The target was a bacterial antibiotic biosynthesis monooxygenase, and the binder was a nanobody (VHH). The site combined a helical stretch of the target with neighbouring strands and a loop, presenting both polar and hydrophobic side chains.

Target sequence: MLGREEEGILMFVVVAKIKAKAGKGDELAEVFKRLVDYVTENEADTLTYICSRSSKNPDEFVFFERYVNEKAFQDHTSSQQFIEMAAAMQGMVEGPVEMDTYQEIAGKF

Starting nanobody: QVQLQESGGGLVQAGGSLRLSCAASGNPFKLLTLGWYRQAPGKEREFVAAISIYLTTLYADSVKGRFTISRDNAKNTVYLQMNSLKPEDTAVYYCASVYNNYWGQGTQVTVSS

Predicted structure:
């Protein structure tokens, strides 16, 4: 049985769903792999950053992201490298990114 | 949900200046990085500039030194100061939520020779 996290320390979770434009799924997947590599190498406060491709629709992707706090998410979205990657992939994405935020309450890691 | 509303477009002579504004509202987590794209007739939409909530900026090479992006975080408003305008800057300019792929309606900028 694990205890509660210390008061004032909460993991901040983001789930983002992204749909590729028709025919751009494989190309977008390669961009996402490079993004995950960048995050892995550079963002100590991004604790989890997983891109998954839908088993039903190869043009649909989901990111599951865990940050030490909200500031870490703000840092992630404010870096020069992330802005460059986001700007470059605009032509491959269909419609808005569907994103929601959550407070972590329990998990097995 | 995000709303982005551009203003400040118009007709200006080559060498002149314009300042565009974009009022942003909605989920603050979708407004962390805002920017401008433009689309000239017969061309694809192209990136112009972006600014994060920490004021980190990125510019397209074609506008560096002439355009300045800024933002007022208290108002969630982003500005594009466009100086030394050229006829090739003629386009519809769109405000965008860069990470979340939300777009405004666009504002026309026309630069006459």
């Amino acid at each position: 049985m694990l205890g509660r996290e210390e008061e004032g320390i909460l993991m901040f979770v983001v789930v983002a769903k992204i749909k590729a434009k028709a025919g751009k799924g494989d190309e977008l997947a390669e961009v996402f792999k490079r993004l995950v590599d960048y995050v892995t190498e550079n963002e100590a406060d991004t604790l989890t950053y997983i891109c998954s491709r839908s088993s039903k629709n190869p043009d649909e992707f989901v990111f599951f992201e865990r940050y030490v706090n909200e500031k870490a998410f703000q840092d992630h979205t404010s870096s020069q490298q992330f802005i460059e990657m986001a700007a470059a992939m605009q032509g491959m994405v269909e419609g808005p990114v569907e994103m929601d935020t959550y407070q972590e309450i329990a998990g097995k890691f | 949900q995000v709303q982005l509303q551009e203003s400040g477009g118009g007709l200006v002579q080559a060498g002149g200046s314009l300042r565009l504004s974009c009022a942003a509202s909605g989920n603050p987590f979708k407004l962390l990085t805002l920017g401008w794209y433009r689309q000239a007739p017969g061309k694809e939409r192209e990136f112009v500039a972006a600014i994060s909530i920490y004021l980190t900026t990125l510019y397209a090479d074609s506008v560096k030194g002439r355009f300045t992006i800024s933002r007022d975080n208290a108002k969630n408003t982003v500005y594009l100061q466009m100086n030394s305008l050229k006829p090739e800057d003629t386009a519809v300019y769109y405000c965008a939520s860069v990470y979340n792929n939300y777009w405004g309606q666009g504002t026309q900028v026309t630069v006459s020779s």

All structures here, and all gains, losses and neutral effects, were computed rather than measured. Numbering runs sequentially along each chain and follows no antibody scheme.

In the starting model, the nanobody's CDR1 lay against target F12, E70, F73, Q74, T77, I83, M99 and T101. CDR2 followed the helical surface from target Q74 to E84, while CDR3 reached target F82, A86 and the loop from V93 to V97. Framework residues met target A87 and Q90. Each design was made from, and compared with, the current lead, meaning the best design up to that point.

## Design 1: Y54K

Binder Y54, in CDR2, hydrogen-bonded to target Q74 and D75 and rested against S78. With Y54K, the design scored above the starting nanobody and became the current lead.

The lysine formed a salt bridge with target D75 and still touched Q74 and S78, although it sat near the like-charged K71. Binder S52 and T56 gained hydrogen bonds to target S78, and binder Y99 reached target I18. Removing the bulky ring may have let the loop settle, so the benefit need not have come from the charge.

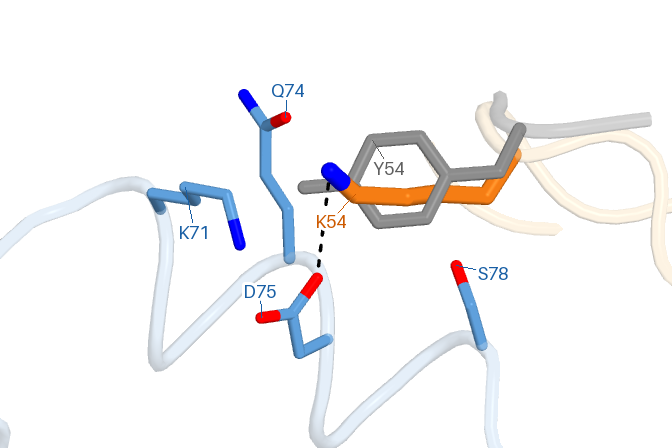
Y54K beside target K71, Q74, D75 and S78, with the old side chain in gray, the new one in orange and target residues in blue. In every panel, a dashed line is a polar contact in that particular model; the discussion ignores those that don't recur across predictions.

## Design 2: T33K/V98L/Y99R/N101W

Binder T33 hydrogen-bonded to the backbone of target T77 and touched I83. In CDR3, V98 met target A86 and Q90, N101 met target G95, and Y99 sat among target I18, F82, M85, A86, M89 and V97. The edited design ranked far lower and was dropped.

No reliable binding pose emerged. Placing charges at binder positions 33 and 99, against hydrophobic surface, was a plausible cause, though no edit was tested alone.

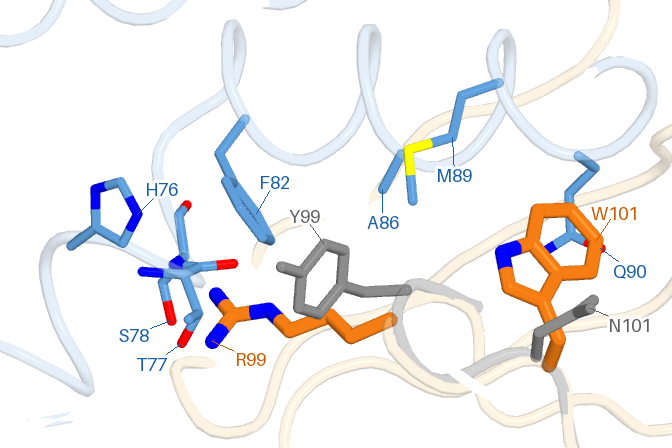
Y99R/N101W overlaid on the earlier pose, near target F82, A86, M89 and Q90.

## Design 3: F29G/L32I/T33L/S52I

Binder F29 lay against target F12, E70, F73 and T101, and binder L32 against target F73, Q74 and T77. Binder T33 and S52 hydrogen-bonded to target T77 and S78, respectively. The predicted effect of replacing all four was strongly negative, and the current lead stood.

The nanobody could not be placed with confidence. Glycine removed a large aromatic surface, and the bigger side chains at 33 and 52 may have crowded the target helix.

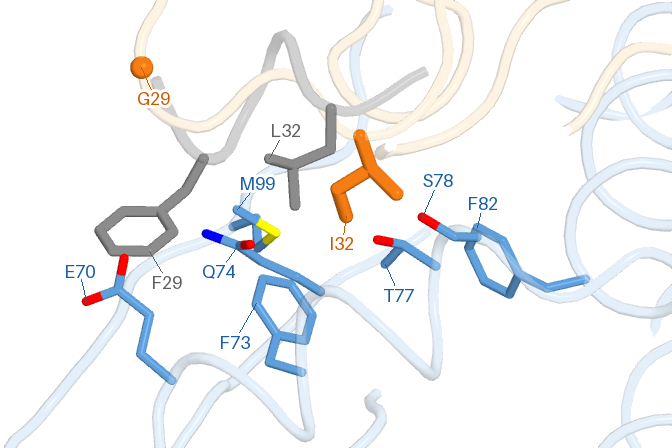
F29G/L32I superimposed on the earlier pose, with target E70, F73, Q74 and T77.

## Design 4: A50S

Binder A50, in CDR2, only grazed target I83. The A50S design was expected to be a weaker binder and was not kept.

Serine made the same marginal contact, but binder T33 lost its packing against target I83. A hydroxyl may have been unwelcome beside this hydrophobic side chain, disturbing the fit nearby.

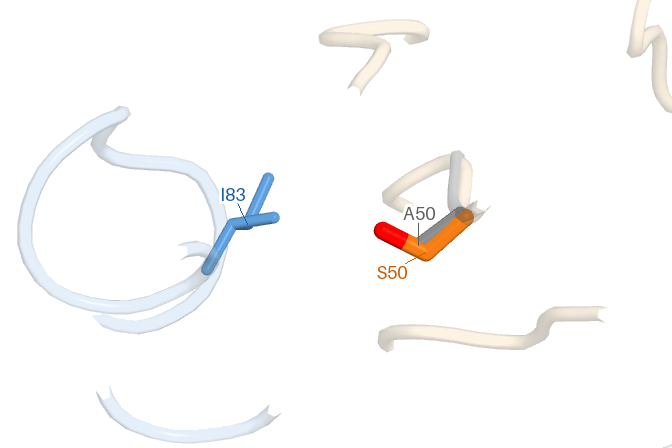
A50S next to target I83.

## Design 5: S52L/L58E/Y99H/N100D

In CDR2, S52 hydrogen-bonded to target S78, and L58 leaned on target I83 and E84. In CDR3, Y99 occupied the hydrophobic patch around target F82, and N100 paired backbone to backbone with target V97. This combination scored far below the current lead and was discarded.

With no dependable pose, the cause stayed uncertain. Glutamate at 58 could have been repelled by target E84, and histidine offered less hydrophobic surface than tyrosine.

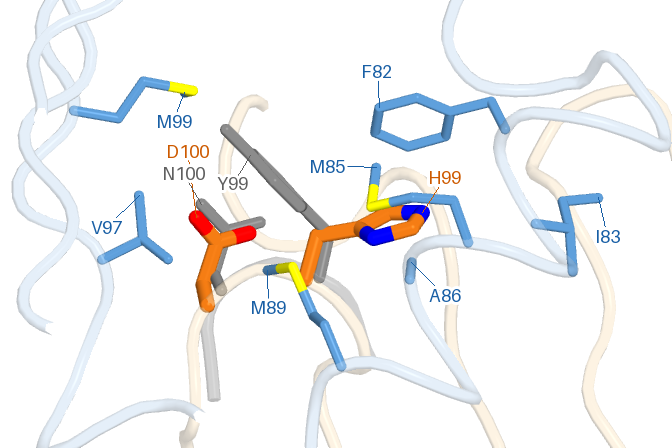
Y99H/N100D laid onto the earlier pose, among target F82, M85, M89 and V97.

## Design 6: T56L/L58Q

Both CDR2 residues rested on target I83. Binder T56 also hydrogen-bonded to the backbone of target S78, and binder L58 touched target E84. The double edit ranked far lower, so both original residues stayed.

Leucine at 56, which has no hydroxyl to offer, merely brushed target S78 and I83. Glutamine at 58 kept contact with target I83 but lost E84. The missing hydrogen bond and thinner packing probably mattered, though their shares could not be separated.

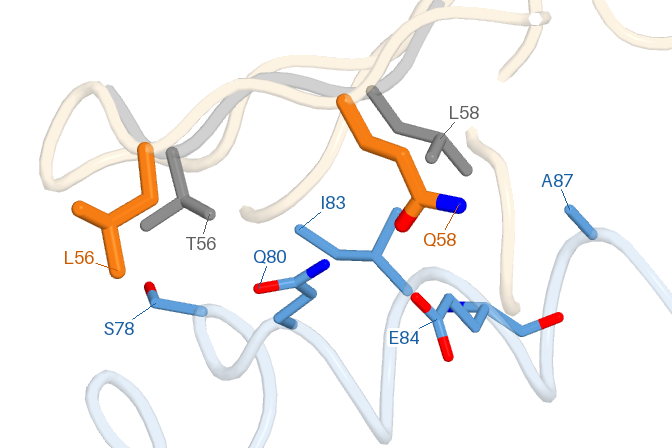
T56L/L58Q with target S78, Q80, I83 and E84.

## Design 7: F29Y/L32N/I53V/K54L

In CDR1, F29 contacted target F12, E70, F73 and T101, while L32 contacted target F73, Q74 and T77. In CDR2, I53 skimmed target Q74 and S78, and K54 held the salt bridge to target D75. Together the edits had a positive predicted effect, and this design became the current lead.

Binder Y29 kept the ring's contacts and added a hydrogen bond to target E70. Binder N32 traded packing for a hydrogen bond to target T77. In CDR2, V53 settled against target Q74, and L54 lay along target Q74, D75 and S78, losing both the salt bridge and the like-charge pairing with target K71. The new hydrogen bonds may have helped, but no single edit could be credited.

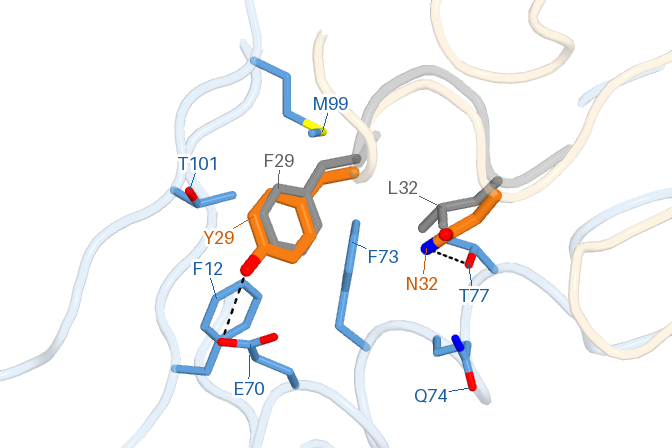
F29Y/L32N facing target F12, E70, F73, T77 and T101.

## Design 8: T33N/S52R

Binder T33 and S52 were small residues close to the helical surface, hydrogen-bonded to target T77 and S78, respectively. T33N/S52R was expected to be a much weaker binder and was set aside.

The prediction gave no trustworthy arrangement of the complex. Arginine may have been too large for its position, and asparagine too polar for target I83.

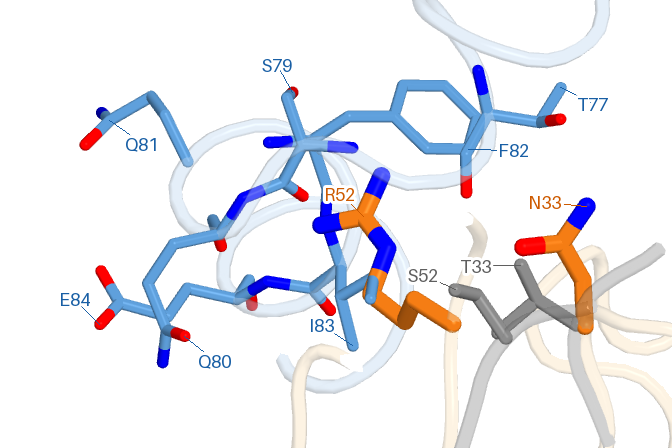
T33N/S52R overlaid on the earlier pose, near target T77, Q80, F82 and I83.

## Design 9: S52A

This edit removed the hydroxyl from binder S52, a hydrogen-bond partner of target S78. The design scored about level with the current lead, which kept its serine.

Alanine nestled against target S78 and I83. Binder L54 gained a backbone hydrogen bond to target S78, and binder T56 reached target Q80. The serine's bond was apparently dispensable, or was offset by these contacts.

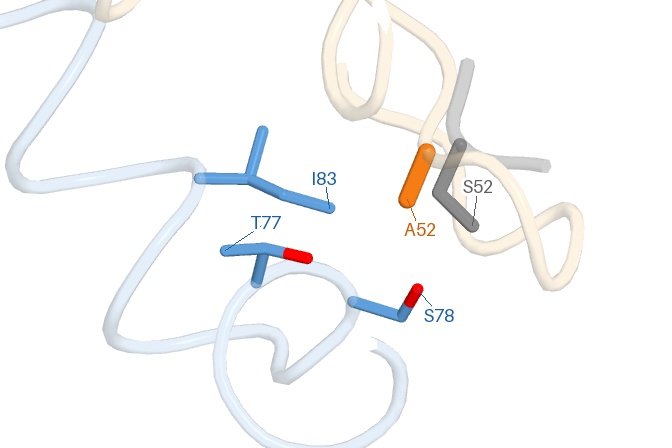
S52A beside target T77, S78 and I83.

## Design 10: T33V/N101Q

Binder T33 bonded to the backbone of target T77 and touched I83. Binder N101 bonded to the backbone of target G95 and touched V93. The design carrying both edits ranked higher and took over as the current lead.

Both hydrogen bonds disappeared. Valine instead fitted against target T77, F82 and I83, glutamine lay on target V93 and P96, and binder Y37 gained a hydrogen bond to the backbone of target A87. Valine is about threonine's size but nonpolar, which may have suited this hydrophobic spot, although either edit could have produced the gain.

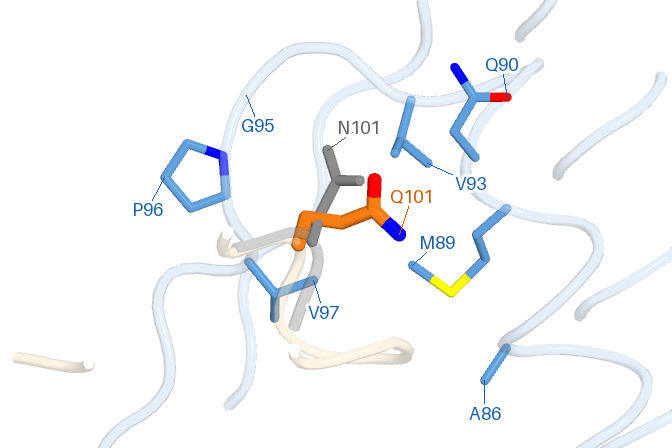
N101Q with target M89, V93, G95 and P96.

## Design 11: L54G

Binder L54 lay across target Q74, D75 and S78. Removing its side chain had a roughly neutral predicted effect, and leucine was retained.

Glycine made a backbone hydrogen bond to target S78, while binder N32 and S52 gained packing against target T77 and I83, respectively. Small adjustments seemed enough to make up for the leucine.

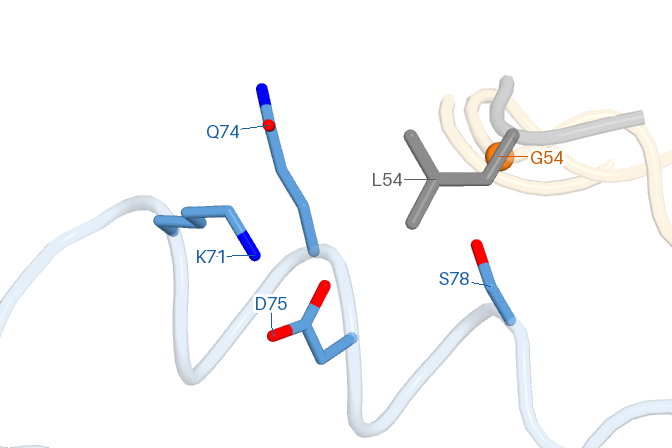
L54G near target K71, Q74, D75 and S78.

## Design 12: Y102V

Binder Y102, at the end of CDR3, rested on target P96. Y102V ranked about the same as the current lead and was not adopted.

Valine hardly reached the proline, and binder Q101 shifted its contact from target P96 to M89. Packing against this proline therefore appeared to contribute little, or to be easily replaced.

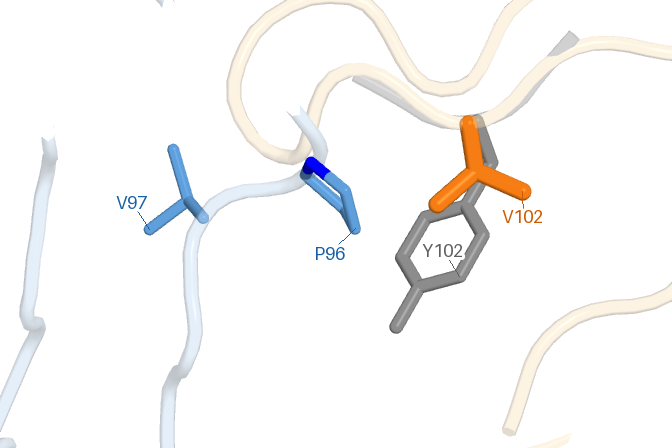
Y102V alongside target P96 and V97.

## Design 13: S52Y/L54N/Y99F/Q101D

Binder S52 and L54 both met target S78. In CDR3, Y99 filled the patch around target F82 and M89, and Q101 touched target V93 and P96. With these four edits, the design scored far below the current lead and went no further.

No convincing pose was found. Crowding by tyrosine at 52 would fit the other designs that enlarged this residue, but each of those also carried additional edits.

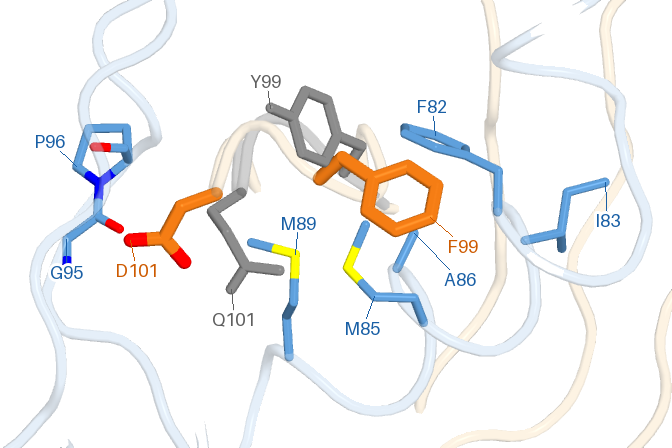
Y99F/Q101D superimposed on the earlier pose, near target F82, M85, M89 and P96.

## Design 14: L54M

Methionine replaced binder L54, which contacted target Q74, D75 and S78. Predicted binding was essentially unchanged, and the current lead remained.

The new side chain touched only target S78. As with glycine, giving up packing on target Q74 and D75 cost little, suggesting a tolerant position.

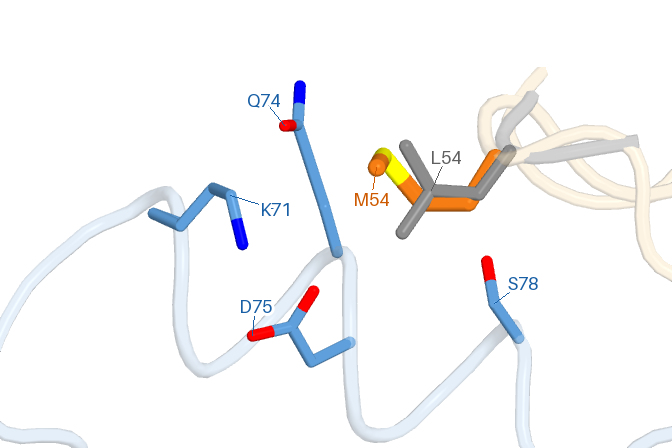
L54M beside target K71, Q74, D75 and S78.

## Design 15: N100R

Binder N100 joined CDR3 to target V97 through a hydrogen bond between their backbones. The predicted effect of N100R was negative, so asparagine stayed.

The backbone bond was gone, and arginine made only glancing contact with target V93, G95 and P96. Binder V33 lost target F82 and I83, and binder Y37 lost its bond to target A87. New links from binder K30 to target M99 and D100, and from binder T57 to target Q80, evidently did not compensate. Such scattered changes suggested that the long side chain had shifted the whole nanobody.

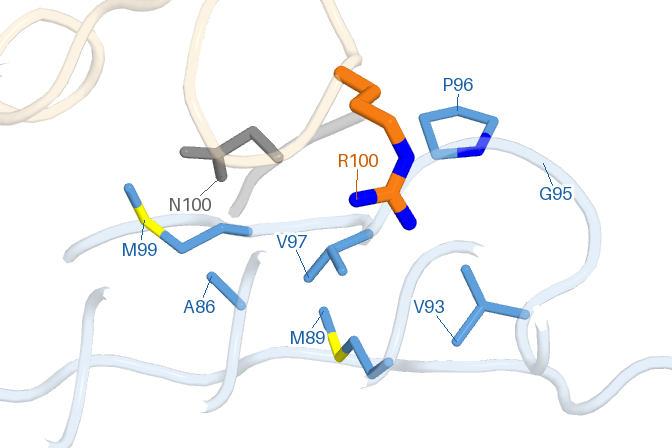
N100R with target V93, G95, P96 and V97.

## Design 16: V53T

Binder V53 sat against target Q74. V53T scored on a par with the current lead and was not carried forward.

Threonine preserved that contact, and binder N32 gained packing on target T77. Beside a polar glutamine, these similarly shaped side chains seemed interchangeable.

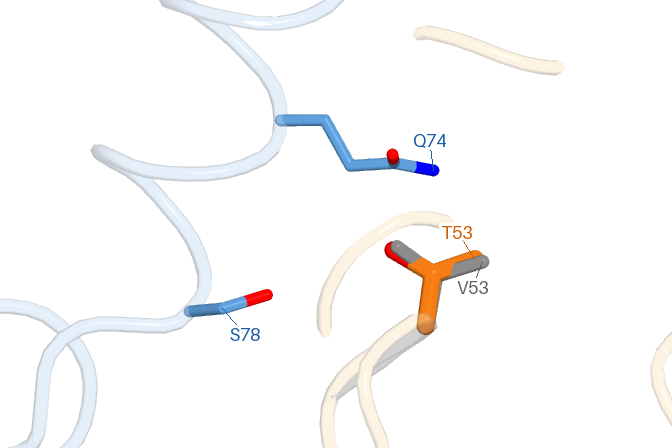
V53T next to target Q74 and S78.

## The final design and its interface

Design 10 was the best overall. It differed from the start by F29Y/L32N/T33V/I53V/Y54L/N101Q, had a confidently modelled interface, and was expected to be a much stronger binder than the starting nanobody.

Final sequence: QVQLQESGGGLVQAGGSLRLSCAASGNPYKLNVLGWYRQAPGKEREFVAAISVLLTTLYADSVKGRFTISRDNAKNTVYLQMNSLKPEDTAVYYCASVYNQYWGQGTQVTVSS

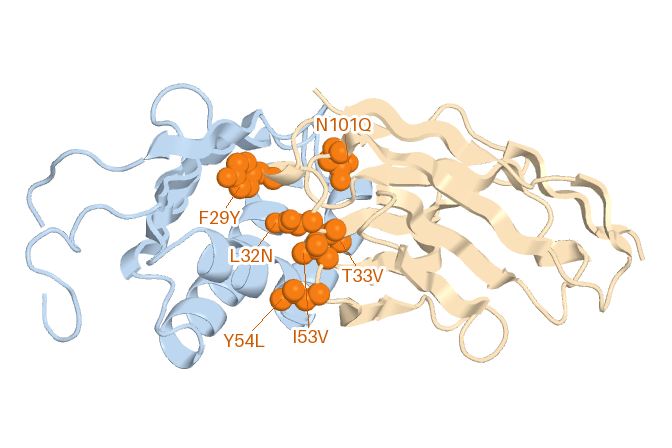
The whole final complex, with the target in pale blue, the binder in pale orange and side chains that differ from the start as orange spheres.

The predictions favored a binder that covered the hydrophobic surface around target F82, I83 and M89, using tyrosine at binder position 99, compact nonpolar valine at 33 and leucine at 58. An aromatic residue at binder 29 covered target F12 and F73, with tyrosine also bonding to target E70. Hydrogen bonds surrounded this packing: binder N32 to target T77, binder T56 to the backbone of target S78, and the backbone of binder N100 to target V97. Neutral binder Q101 met the target loop, and the framework covered target A87 and Q90. Many of these preferences came from grouped edits, so they applied most securely in combination.

The predictions also favored keeping binder position 52 small, as serine or alanine, while allowing latitude at 53, 54 and 102. They argued directly against serine at 50 and arginine at 100. With less certainty about individual edits, they argued against bulk at 52, large or charged residues at 33, charge at 99, removing the ring at 29, and replacing T56 and L58 together.